# Nanobody mutations against a colicin/pyocin immunity protein

The target is a colicin immunity protein/pyocin immunity protein from Betaproteobacteria, or possibly one domain of it.

Target sequence: MNYLTYEAYLDEVTTLLTELYDLDDDAAIKLVMDAQEAEYFSPHDDHEEMRTLERAKEDAVALYQAKQNRNQTQHKQQLRVKGKKRT

Starting nanobody, numbered sequentially along the chain, as is the target: DVQLQASGGGSVQAGGSLRLSCVASQNISDFYILGWYRQVPGSQRERVALIFDDEPFYAGSVEGRFTISRDNAKNSIYLQMNNLKPEDSAVYYCRARRDNAYWGQGTQVTVSS

Structure prediction before any mutation:
Amino acid sequence: MNYLTYEAYLDEVTTLLTELYDLDDDAAIKLVMDAQEAEYFSPHDDHEEMRTLERAKEDAVALYQAKQNRNQTQHKQQLRVKGKKRT
Amino acid sequence: DVQLQASGGGSVQAGGSLRLSCVASQNISDFYILGWYRQVPGSQRERVALIFDDEPFYAGSVEGRFTISRDNAKNSIYLQMNNLKPEDSAVYYCRARRDNAYWGQGTQVTVSS
């Protein structure tokens, strides 16, 4: 059985982010590194069977969606402070 | 090795449509990412549309106008391009990736205003 190494897995997630979305290399690397620092990939490091191409797609999609959700929440909070006060 | 052959380019007026085809020498169901890129002379090749499994991903400049699809039985990938604009003029390349990426030869698309 040929599972990706941990490093190759993170590289694949990074590559998929640049391929599937309009992220440059630096933005994709930052997103993956931030997730690693947040312990997102600790189960993948511990369990080689999690390091598959199918799961790498799932992680790329999930990390991108989480990034978009953070941007959306931040935008809505700014609207609530500035524009949603109905006096 | 995988051979990819793109076709279907040509000249059209703005607002027109073209359908690009790319035929693979191997079973395309074995690839994780299938897609189209384009390049204007002097510029970097840019992503246009991809399929990962059956989920499409589009560049913002073409979303709503272009549709990517595949036909596994014919080992073919398609790009339906509608409401074409002069800025869509480029050489279009198909790409297939599993562990490695393979590129087709380009097909020229020219959109006149």
């Amino acid at each position: 059985m040929n599972y990706l190494t941990y490093e190759a897995y993170l590289d694949e997630v990074t590559t998929l982010l640049t391929e599937l979305y309009d992220l440059d290399d630096d933005a994709a690397i930052k997103l993956v590194m931030d997730a690693q620092e947040a312990e997102y990939f600790s189960p993948h490091d511990d369990h080689e069977e999690m390091r598959t191409l199918e799961r790498a797609k799932e992680d790329a999609v999930a990390l991108y969606q989480a990034k978009q959700n953070r941007n959306q929440t931040q935008h809505k909070q700014q609207l609530r402070v500035k524009g949603k006060k109905r006096t | 090795d995988v051979q990819l052959q793109a076709s279907g380019g040509g000249s059209v007026q703005a607002g027109g449509s073209l359908r690009l085809s790319c035929v693979a020498s191997q079973n395309i169901s074995d690839f994780y990412i299938l897609g189209w890129y384009r390049q204007v002379p002097g510029s970097q090749r840019e992503r246009v549309a991809l399929i990962f499994d059956d989920e499409p991903f589009y560049a913002g400049s073409v979303e709503g106008r272009f549709t990517i699809s595949r036909d596994n039985a014919k080992n073919s990938i398609y790009l339906q391009m509608n409401n074409l604009k002069p800025e869509d003029s480029a050489v279009y390349y198909c790409r297939a990736r599993r562990d490695n990426a393979y590129w087709g030869q380009g097909t020229q698309v020219t959109v006149s205003s």

All structures and effects described here come from a prediction model, and real binding may differ.

## Trial 1: Arg97 to Val

What happens when Arg97, in the nanobody's CDR3, becomes Val? Predicted affinity decreases. The mutation removes a positive charge, but neither version has a reliably modelled binding position, so contacts cannot explain the result. The starting design remains the current lead.

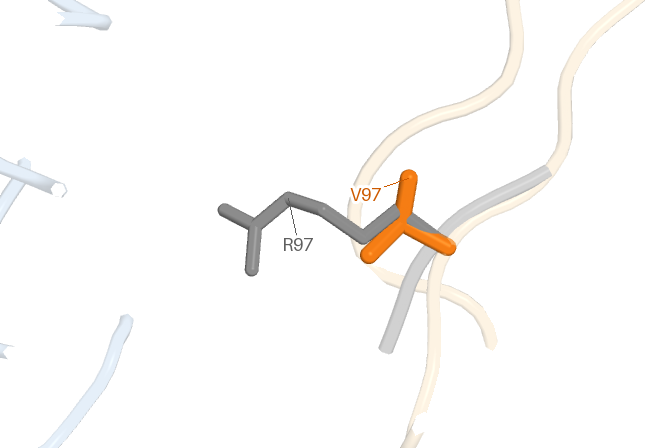
Arg97 to Val, with the old binder overlaid on the new pose and no target residue near enough to draw; close-ups show old side chains in gray, new ones in orange and target residues in blue. In every panel, a dashed line is a polar contact in that particular model; some don't hold up in repeat predictions, and the text doesn't count them.

## Trial 2: Tyr32 to Phe

How does the nanobody respond when Tyr32 in CDR1 becomes Phe? The predicted effect is negative. The ring loses only its hydroxyl, but with both placements uncertain, no particular hydrogen bond can be blamed. Tyr32 stays.

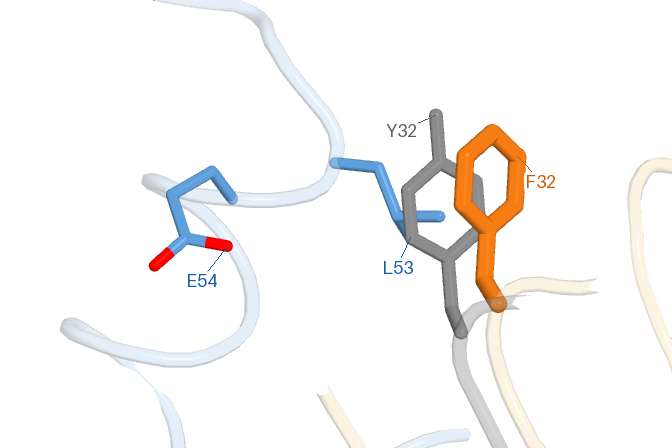
Tyr32 to Phe, shown with target Leu53 and Glu54.

## Trial 3: Tyr32 to Gly and Ile33 to Met

What if CDR1 takes Gly at 32 and Met at 33? The pair is expected to reduce affinity and is dropped. Both mutations add flexibility, but their effects cannot be separated, and there is still no dependable interface to inspect.

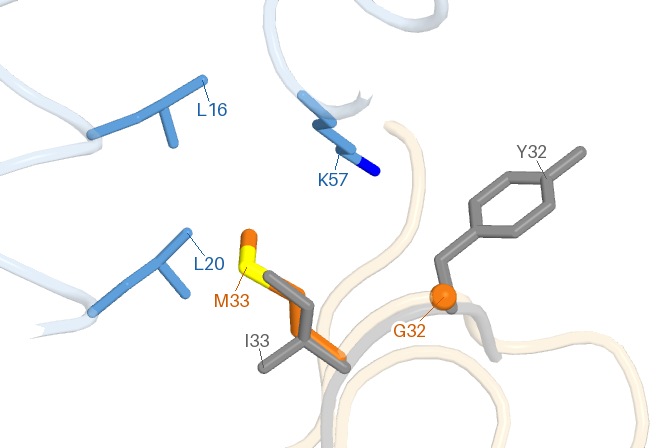
Tyr32 to Gly and Ile33 to Met, with target Leu16, Leu20 and Lys57 and the old binder overlaid on the new pose.

## Trial 4: Asp53 to Glu and Ala59 to Lys

What comes of changing Asp53 to Glu and Ala59 to Lys in CDR2? The variant is a poorer predicted binder. It lengthens an acidic side chain and adds a basic one, yet the docking remains too uncertain to assign partners to either. Neither is kept.

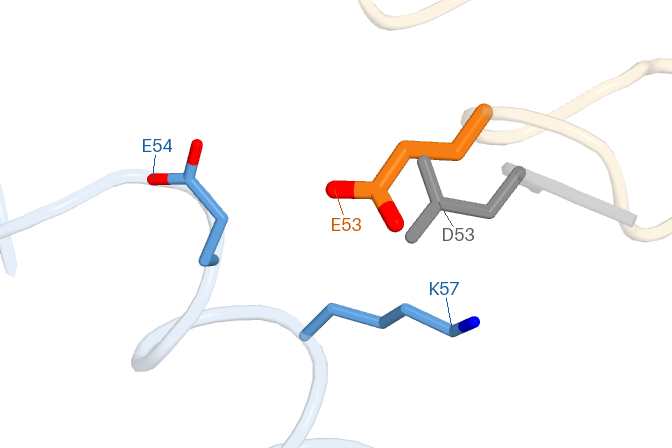
Asp53 to Glu, shown with target Glu54 and Lys57.

## Trial 5: Phe57 to Met

How does Met compare with Phe57 in CDR2? This nanobody is predicted to bind more weakly. A flexible chain replaces a flat ring, though the unresolved binding position leaves the cause open. Phe57 stays.

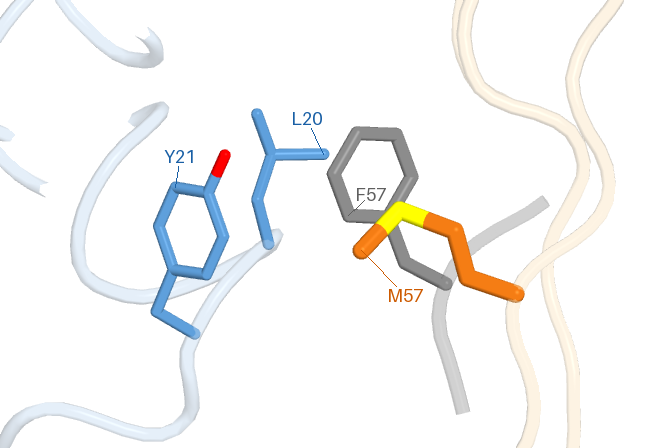
Phe57 to Met, shown with target Leu20 and Tyr21.

## Trial 6: Phe52 to Ile and Arg95 to Ile

What does Ile do in place of both Phe52 in CDR2 and Arg95 in CDR3? Predicted affinity falls, and the pair is discarded. A ring and a positive charge disappear together, and no trustworthy contacts show which matters.

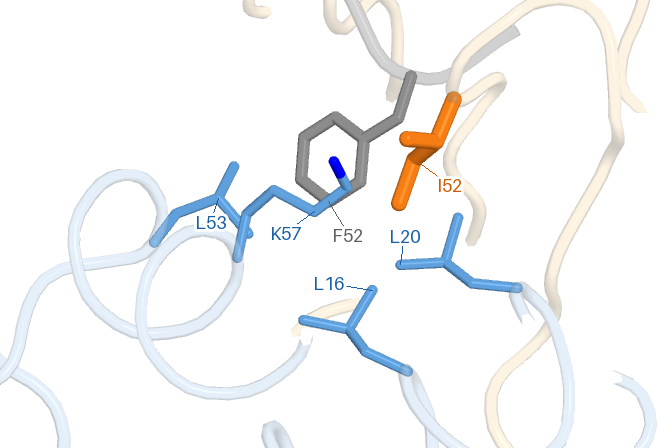
Phe52 to Ile, shown with target Leu16, Leu20, Leu53 and Lys57.

## Trial 7: Arg97 to Ser

How does the small, polar Ser fare in place of Arg97 in CDR3? It is expected to reduce affinity, so Arg97 stays. Ser and Val both remove the charge, which hints that it is useful, although the model still cannot place the nanobody firmly.

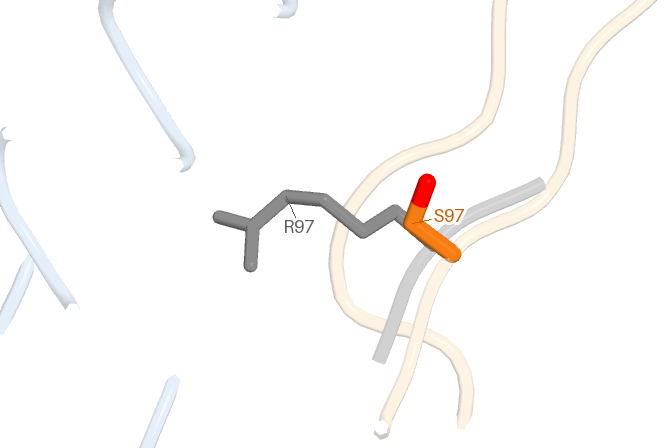
Arg97 to Ser, with the old binder overlaid on the new pose and no target residue within drawing range.

## Trial 8: Phe57 to Ile

What if Phe57 in CDR2 becomes the branched Ile? The predicted effect is negative, and the current lead is unchanged. Together with the Met result, this suggests that hydrophobicity alone is not enough here, but no reliable contacts support the idea.

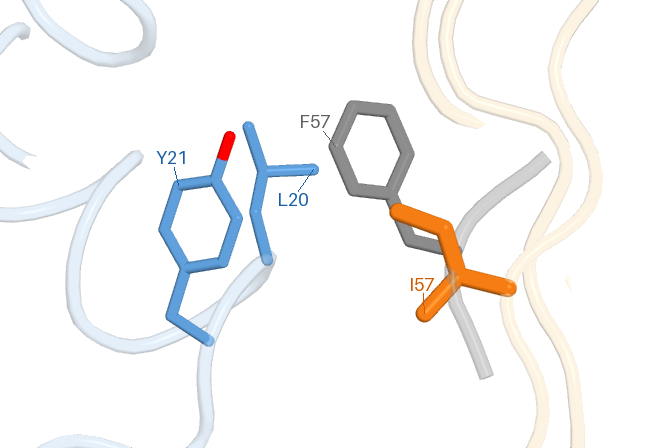
Phe57 to Ile, shown with target Leu20 and Tyr21.

## Trial 9: Leu50 to Val

What follows from shortening Leu50 in CDR2 to Val? Predicted affinity increases greatly, and this variant becomes the current lead. The previously uncertain complex now has a well-defined arrangement, with Val50 resting against Leu20 on a target helix. The shorter side chain may let the two hydrophobic surfaces fit together where Leu was too long.

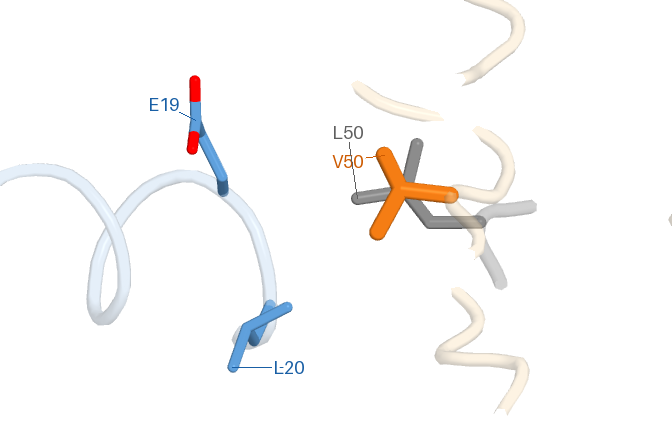
Leu50 to Val, shown with target Glu19 and Leu20.

## Trial 10: Phe31 to Leu and Tyr32 to Leu

What happens when Phe31 and Tyr32 in CDR1 both become Leu? The result is a better predicted binder, and both mutations enter the current lead. Position 31 has no consistent target contact before or after, while Leu32 lies against target Leu53, as Tyr32 did. Two leucines make a natural hydrophobic pairing, but the contacts do not explain the gain, and neither mutation can be credited alone.

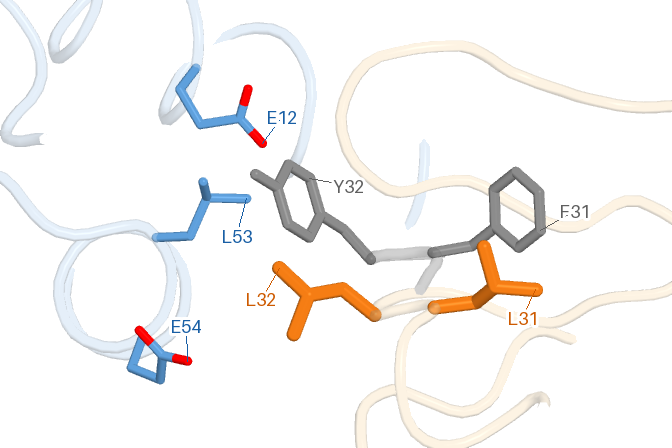
Phe31 to Leu and Tyr32 to Leu, shown with target Glu12, Leu53 and Glu54.

## Trial 11: Ile33 to Phe and Phe52 to Gly

What is the effect of changing Ile33 to Phe in CDR1 and Phe52 to Gly in CDR2? The nanobody is predicted to bind far more weakly, so both are dropped. In the current lead, Ile33 touches target Leu16, and Phe52 touches target Leu16 and Lys57. The variant docks differently: Phe33 meets target Glu7, Ala8 and Asp11, and Gly52 has no lasting contact. Trading a hydrophobic partner for a mostly acidic patch probably suits the ring poorly, though either mutation could cause the shift.

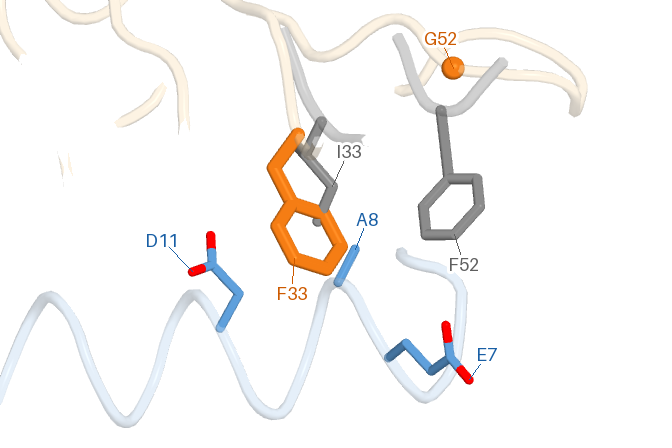
Ile33 to Phe and Phe52 to Gly, with target Glu7, Ala8 and Asp11 and the old binder overlaid on the new pose.

## Trial 12: Val50 to Leu and Glu55 to Asp

How does CDR2 respond to Leu at 50 and Asp at 55? Predicted affinity decreases, and the current lead stands. Asp55 keeps Glu55's salt bridge to target Lys57 and also nestles against it. Leu50, however, touches target Glu19 instead of Leu20.

Elsewhere, nanobody Leu32 gains contact with target Glu54, but Ile33 leaves target Leu16, Arg47 loses its hydrogen bond to the target Leu20 backbone, and Arg97 no longer lies against target Glu19. Given trial 9, the longer side chain at 50 is the likelier cause.

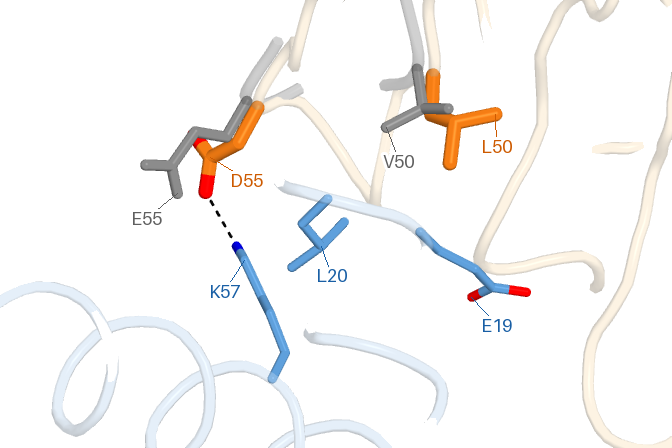
Val50 to Leu and Glu55 to Asp, shown with target Glu19, Leu20 and Lys57.

## Trial 13: Leu32 to Ile

What if Leu32 in CDR1 becomes its isomer Ile? Predicted affinity is essentially unchanged, and Leu32 stays. Ile32 does not hold the contact with target Leu53, which nanobody Phe52 picks up. Ile33 and Val50 also lose their contacts with target Leu16 and Leu20, respectively. The contacts alone do not explain why these losses cost so little.

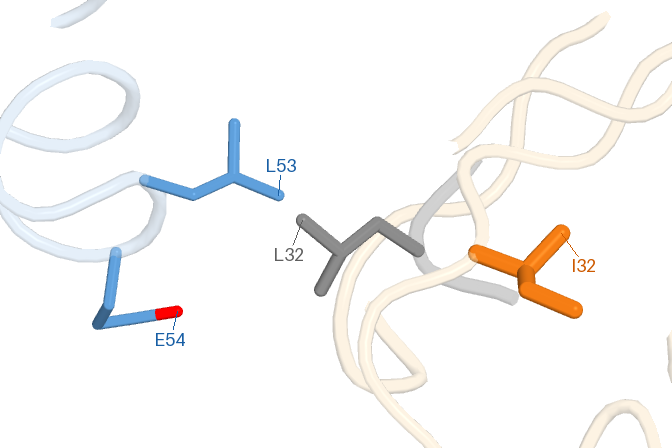
Leu32 to Ile, shown with target Leu53 and Glu54.

## Trial 14: Phe52 to Leu and Arg97 to Phe

What comes of pairing Leu at CDR2 position 52 with Phe at CDR3 position 97? The predicted effect is strongly negative, and neither is kept. In the current lead, Phe52 touches target Leu16 and Lys57, while Arg97 forms salt bridges with target Glu12 and Glu19. The variant cannot be placed reliably. Phe has no charge to offer those acids, a plausible cause, although Leu52 may contribute.

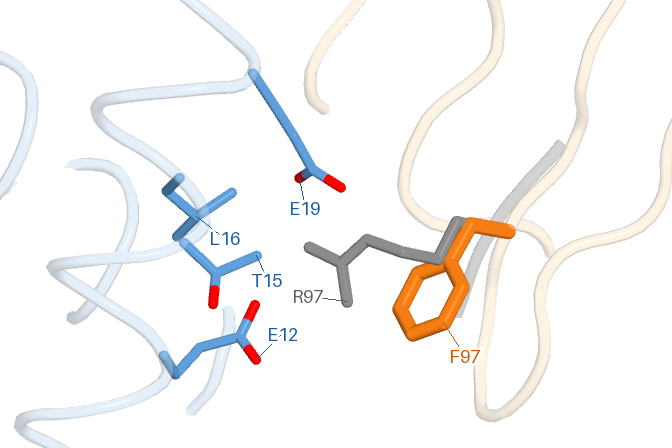
Arg97 to Phe, with target Glu12, Thr15, Leu16 and Glu19 and the variant overlaid on the earlier design's pose.

## Trial 15: Phe57 to Trp

How does the larger Trp compare with Phe57 in CDR2? It gives a much poorer predicted binder, so Phe57 stays. Phe sits among target Leu20, Tyr21, Lys57 and Val61, and Trp keeps all of these except Lys57. Since Met and Ile also lowered predicted affinity in the starting design, this largely hydrophobic site seems to favor Phe's particular size and shape.

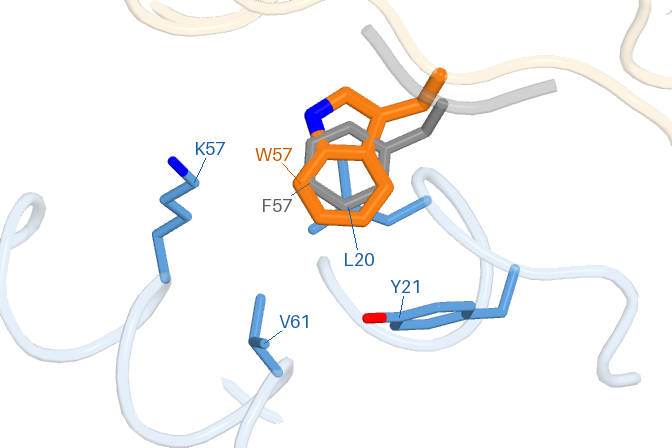
Phe57 to Trp, shown with target Leu20, Tyr21, Lys57 and Val61.

## Trial 16: Ile33 to Tyr and Arg95 to Asn

What happens with Tyr at CDR1 position 33 and Asn at CDR3 position 95? The pair is expected to reduce affinity sharply and is discarded. Ile33 had touched target Leu16, and Arg95 had formed a salt bridge with target Glu19; now the model finds no dependable binding position. Added bulk, lost charge or both could be responsible.

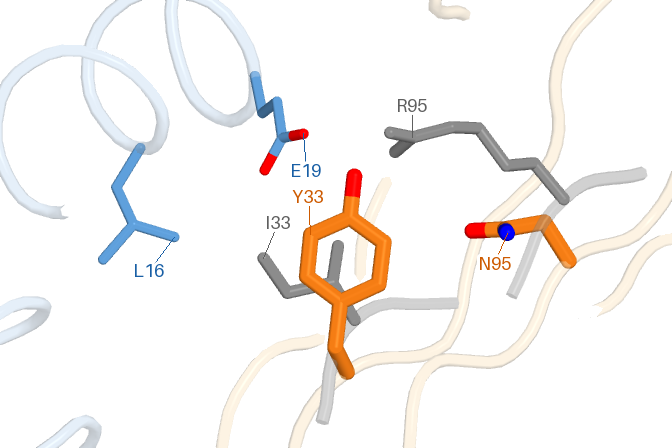
Ile33 to Tyr and Arg95 to Asn, shown with target Leu16 and Glu19.

## Trial 17: Phe52 to Ser

What does Ser do in place of Phe52 in CDR2? It is expected to enhance affinity and joins the current lead. The ring's contacts with target Leu16 and Lys57 give way to a backbone hydrogen bond with that lysine. A small polar residue may let the loop settle closer. The earlier Ile, Gly and Leu variants here each carried a second mutation, so they do not test this idea.

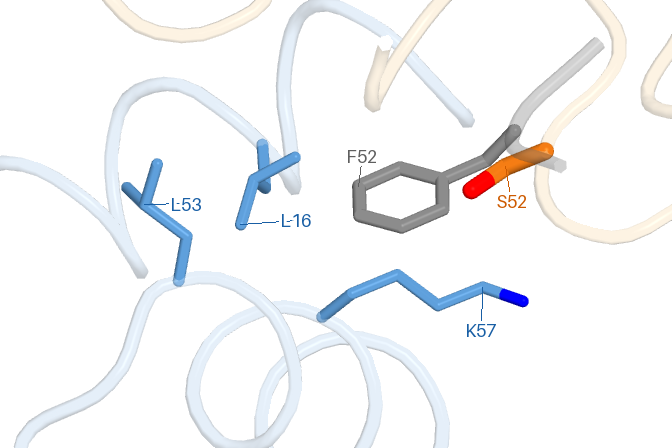
Phe52 to Ser, shown with target Leu16, Leu53 and Lys57.

## Trial 18: Arg97 to Tyr

How does Tyr fare in place of Arg97 in CDR3? Predicted affinity drops steeply, and Arg97 stays. Arg lies along target Glu19 and forms salt bridges with it and with target Glu12, whereas the Tyr variant has no well-defined placement. Tyr can hydrogen bond but lacks positive charge, as do Val, Ser and Phe. That charge therefore appears important beside these acids.

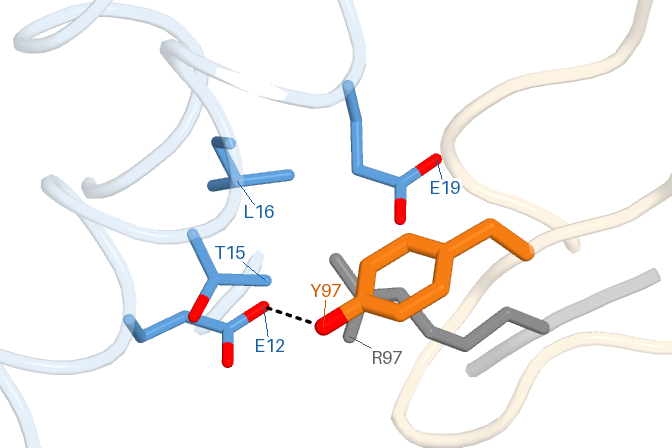
Arg97 to Tyr, shown with target Glu12, Thr15, Leu16 and Glu19.

## Trial 19: Glu55 to Asp

What does shortening Glu55 in CDR2 to Asp do on its own? The predicted effect is neutral, and Glu55 is retained. Either acid forms a salt bridge with target Lys57. Nanobody Ser52 now also rests against that lysine and Asp53 gains a salt bridge to it, without a clear benefit. This tolerance supports Leu50 as the cause of the predicted loss in trial 12, although the background has since changed.

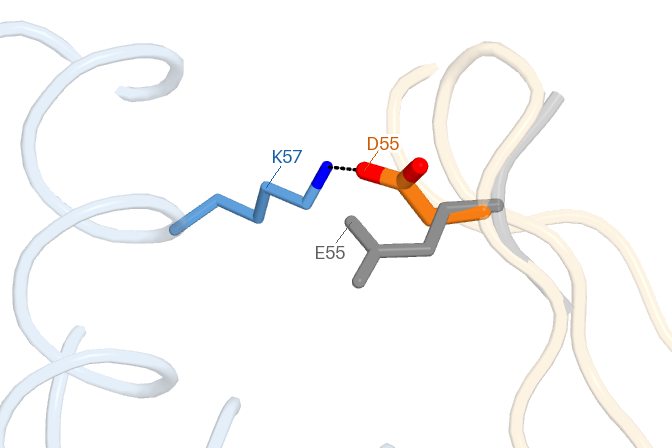
Glu55 to Asp, shown with target Lys57.

## The final design

The best design overall is the one from trial 17, carrying Phe31 to Leu, Tyr32 to Leu, Leu50 to Val and Phe52 to Ser. It is predicted to bind far more tightly than the starting nanobody, and its interface is modelled with confidence.

Final sequence: DVQLQASGGGSVQAGGSLRLSCVASQNISDLLILGWYRQVPGSQRERVAVISDDEPFYAGSVEGRFTISRDNAKNSIYLQMNNLKPEDSAVYYCRARRDNAYWGQGTQVTVSS

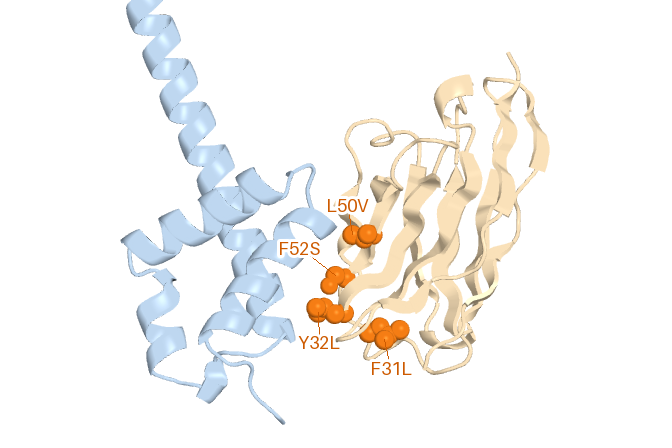
The whole final complex, with the target in pale blue, the binder in pale orange and side chains that differ from the start as orange spheres.

## What this target wants from a binder

The predictions favor closely sized hydrophobic side chains against the target's helices. Nanobody Val50 meets target Leu20, and Phe57 sits among target Leu20, Tyr21, Lys57 and Val61. Nanobody Ile33 covers target Leu16, and Leu32 touches target Leu53, though Ile does about as well at 32.

Around this core, they favor complementary charges. Nanobody Arg97 pairs with target Glu12 and Glu19, and Arg95 with target Glu19. Target Lys57 takes an acid at nanobody position 55, either Glu or Asp, and a backbone hydrogen bond from the small Ser52.

Other modelled contacts were never tested by mutation. Nanobody Arg98 pairs with target Glu54 and touches target Leu53. In the framework, Arg47 hydrogen bonds to the backbone of target Glu19, Leu20 and Tyr21 and forms a salt bridge with target Asp22, to which Gly60 also makes a backbone hydrogen bond.

The predictions argue against Leu at nanobody position 50, Trp, Met or Ile at 57, and uncharged residues at 97. Aromatic residues at 33 and loss of Arg95 also look unfavorable, though these were tried only alongside other mutations.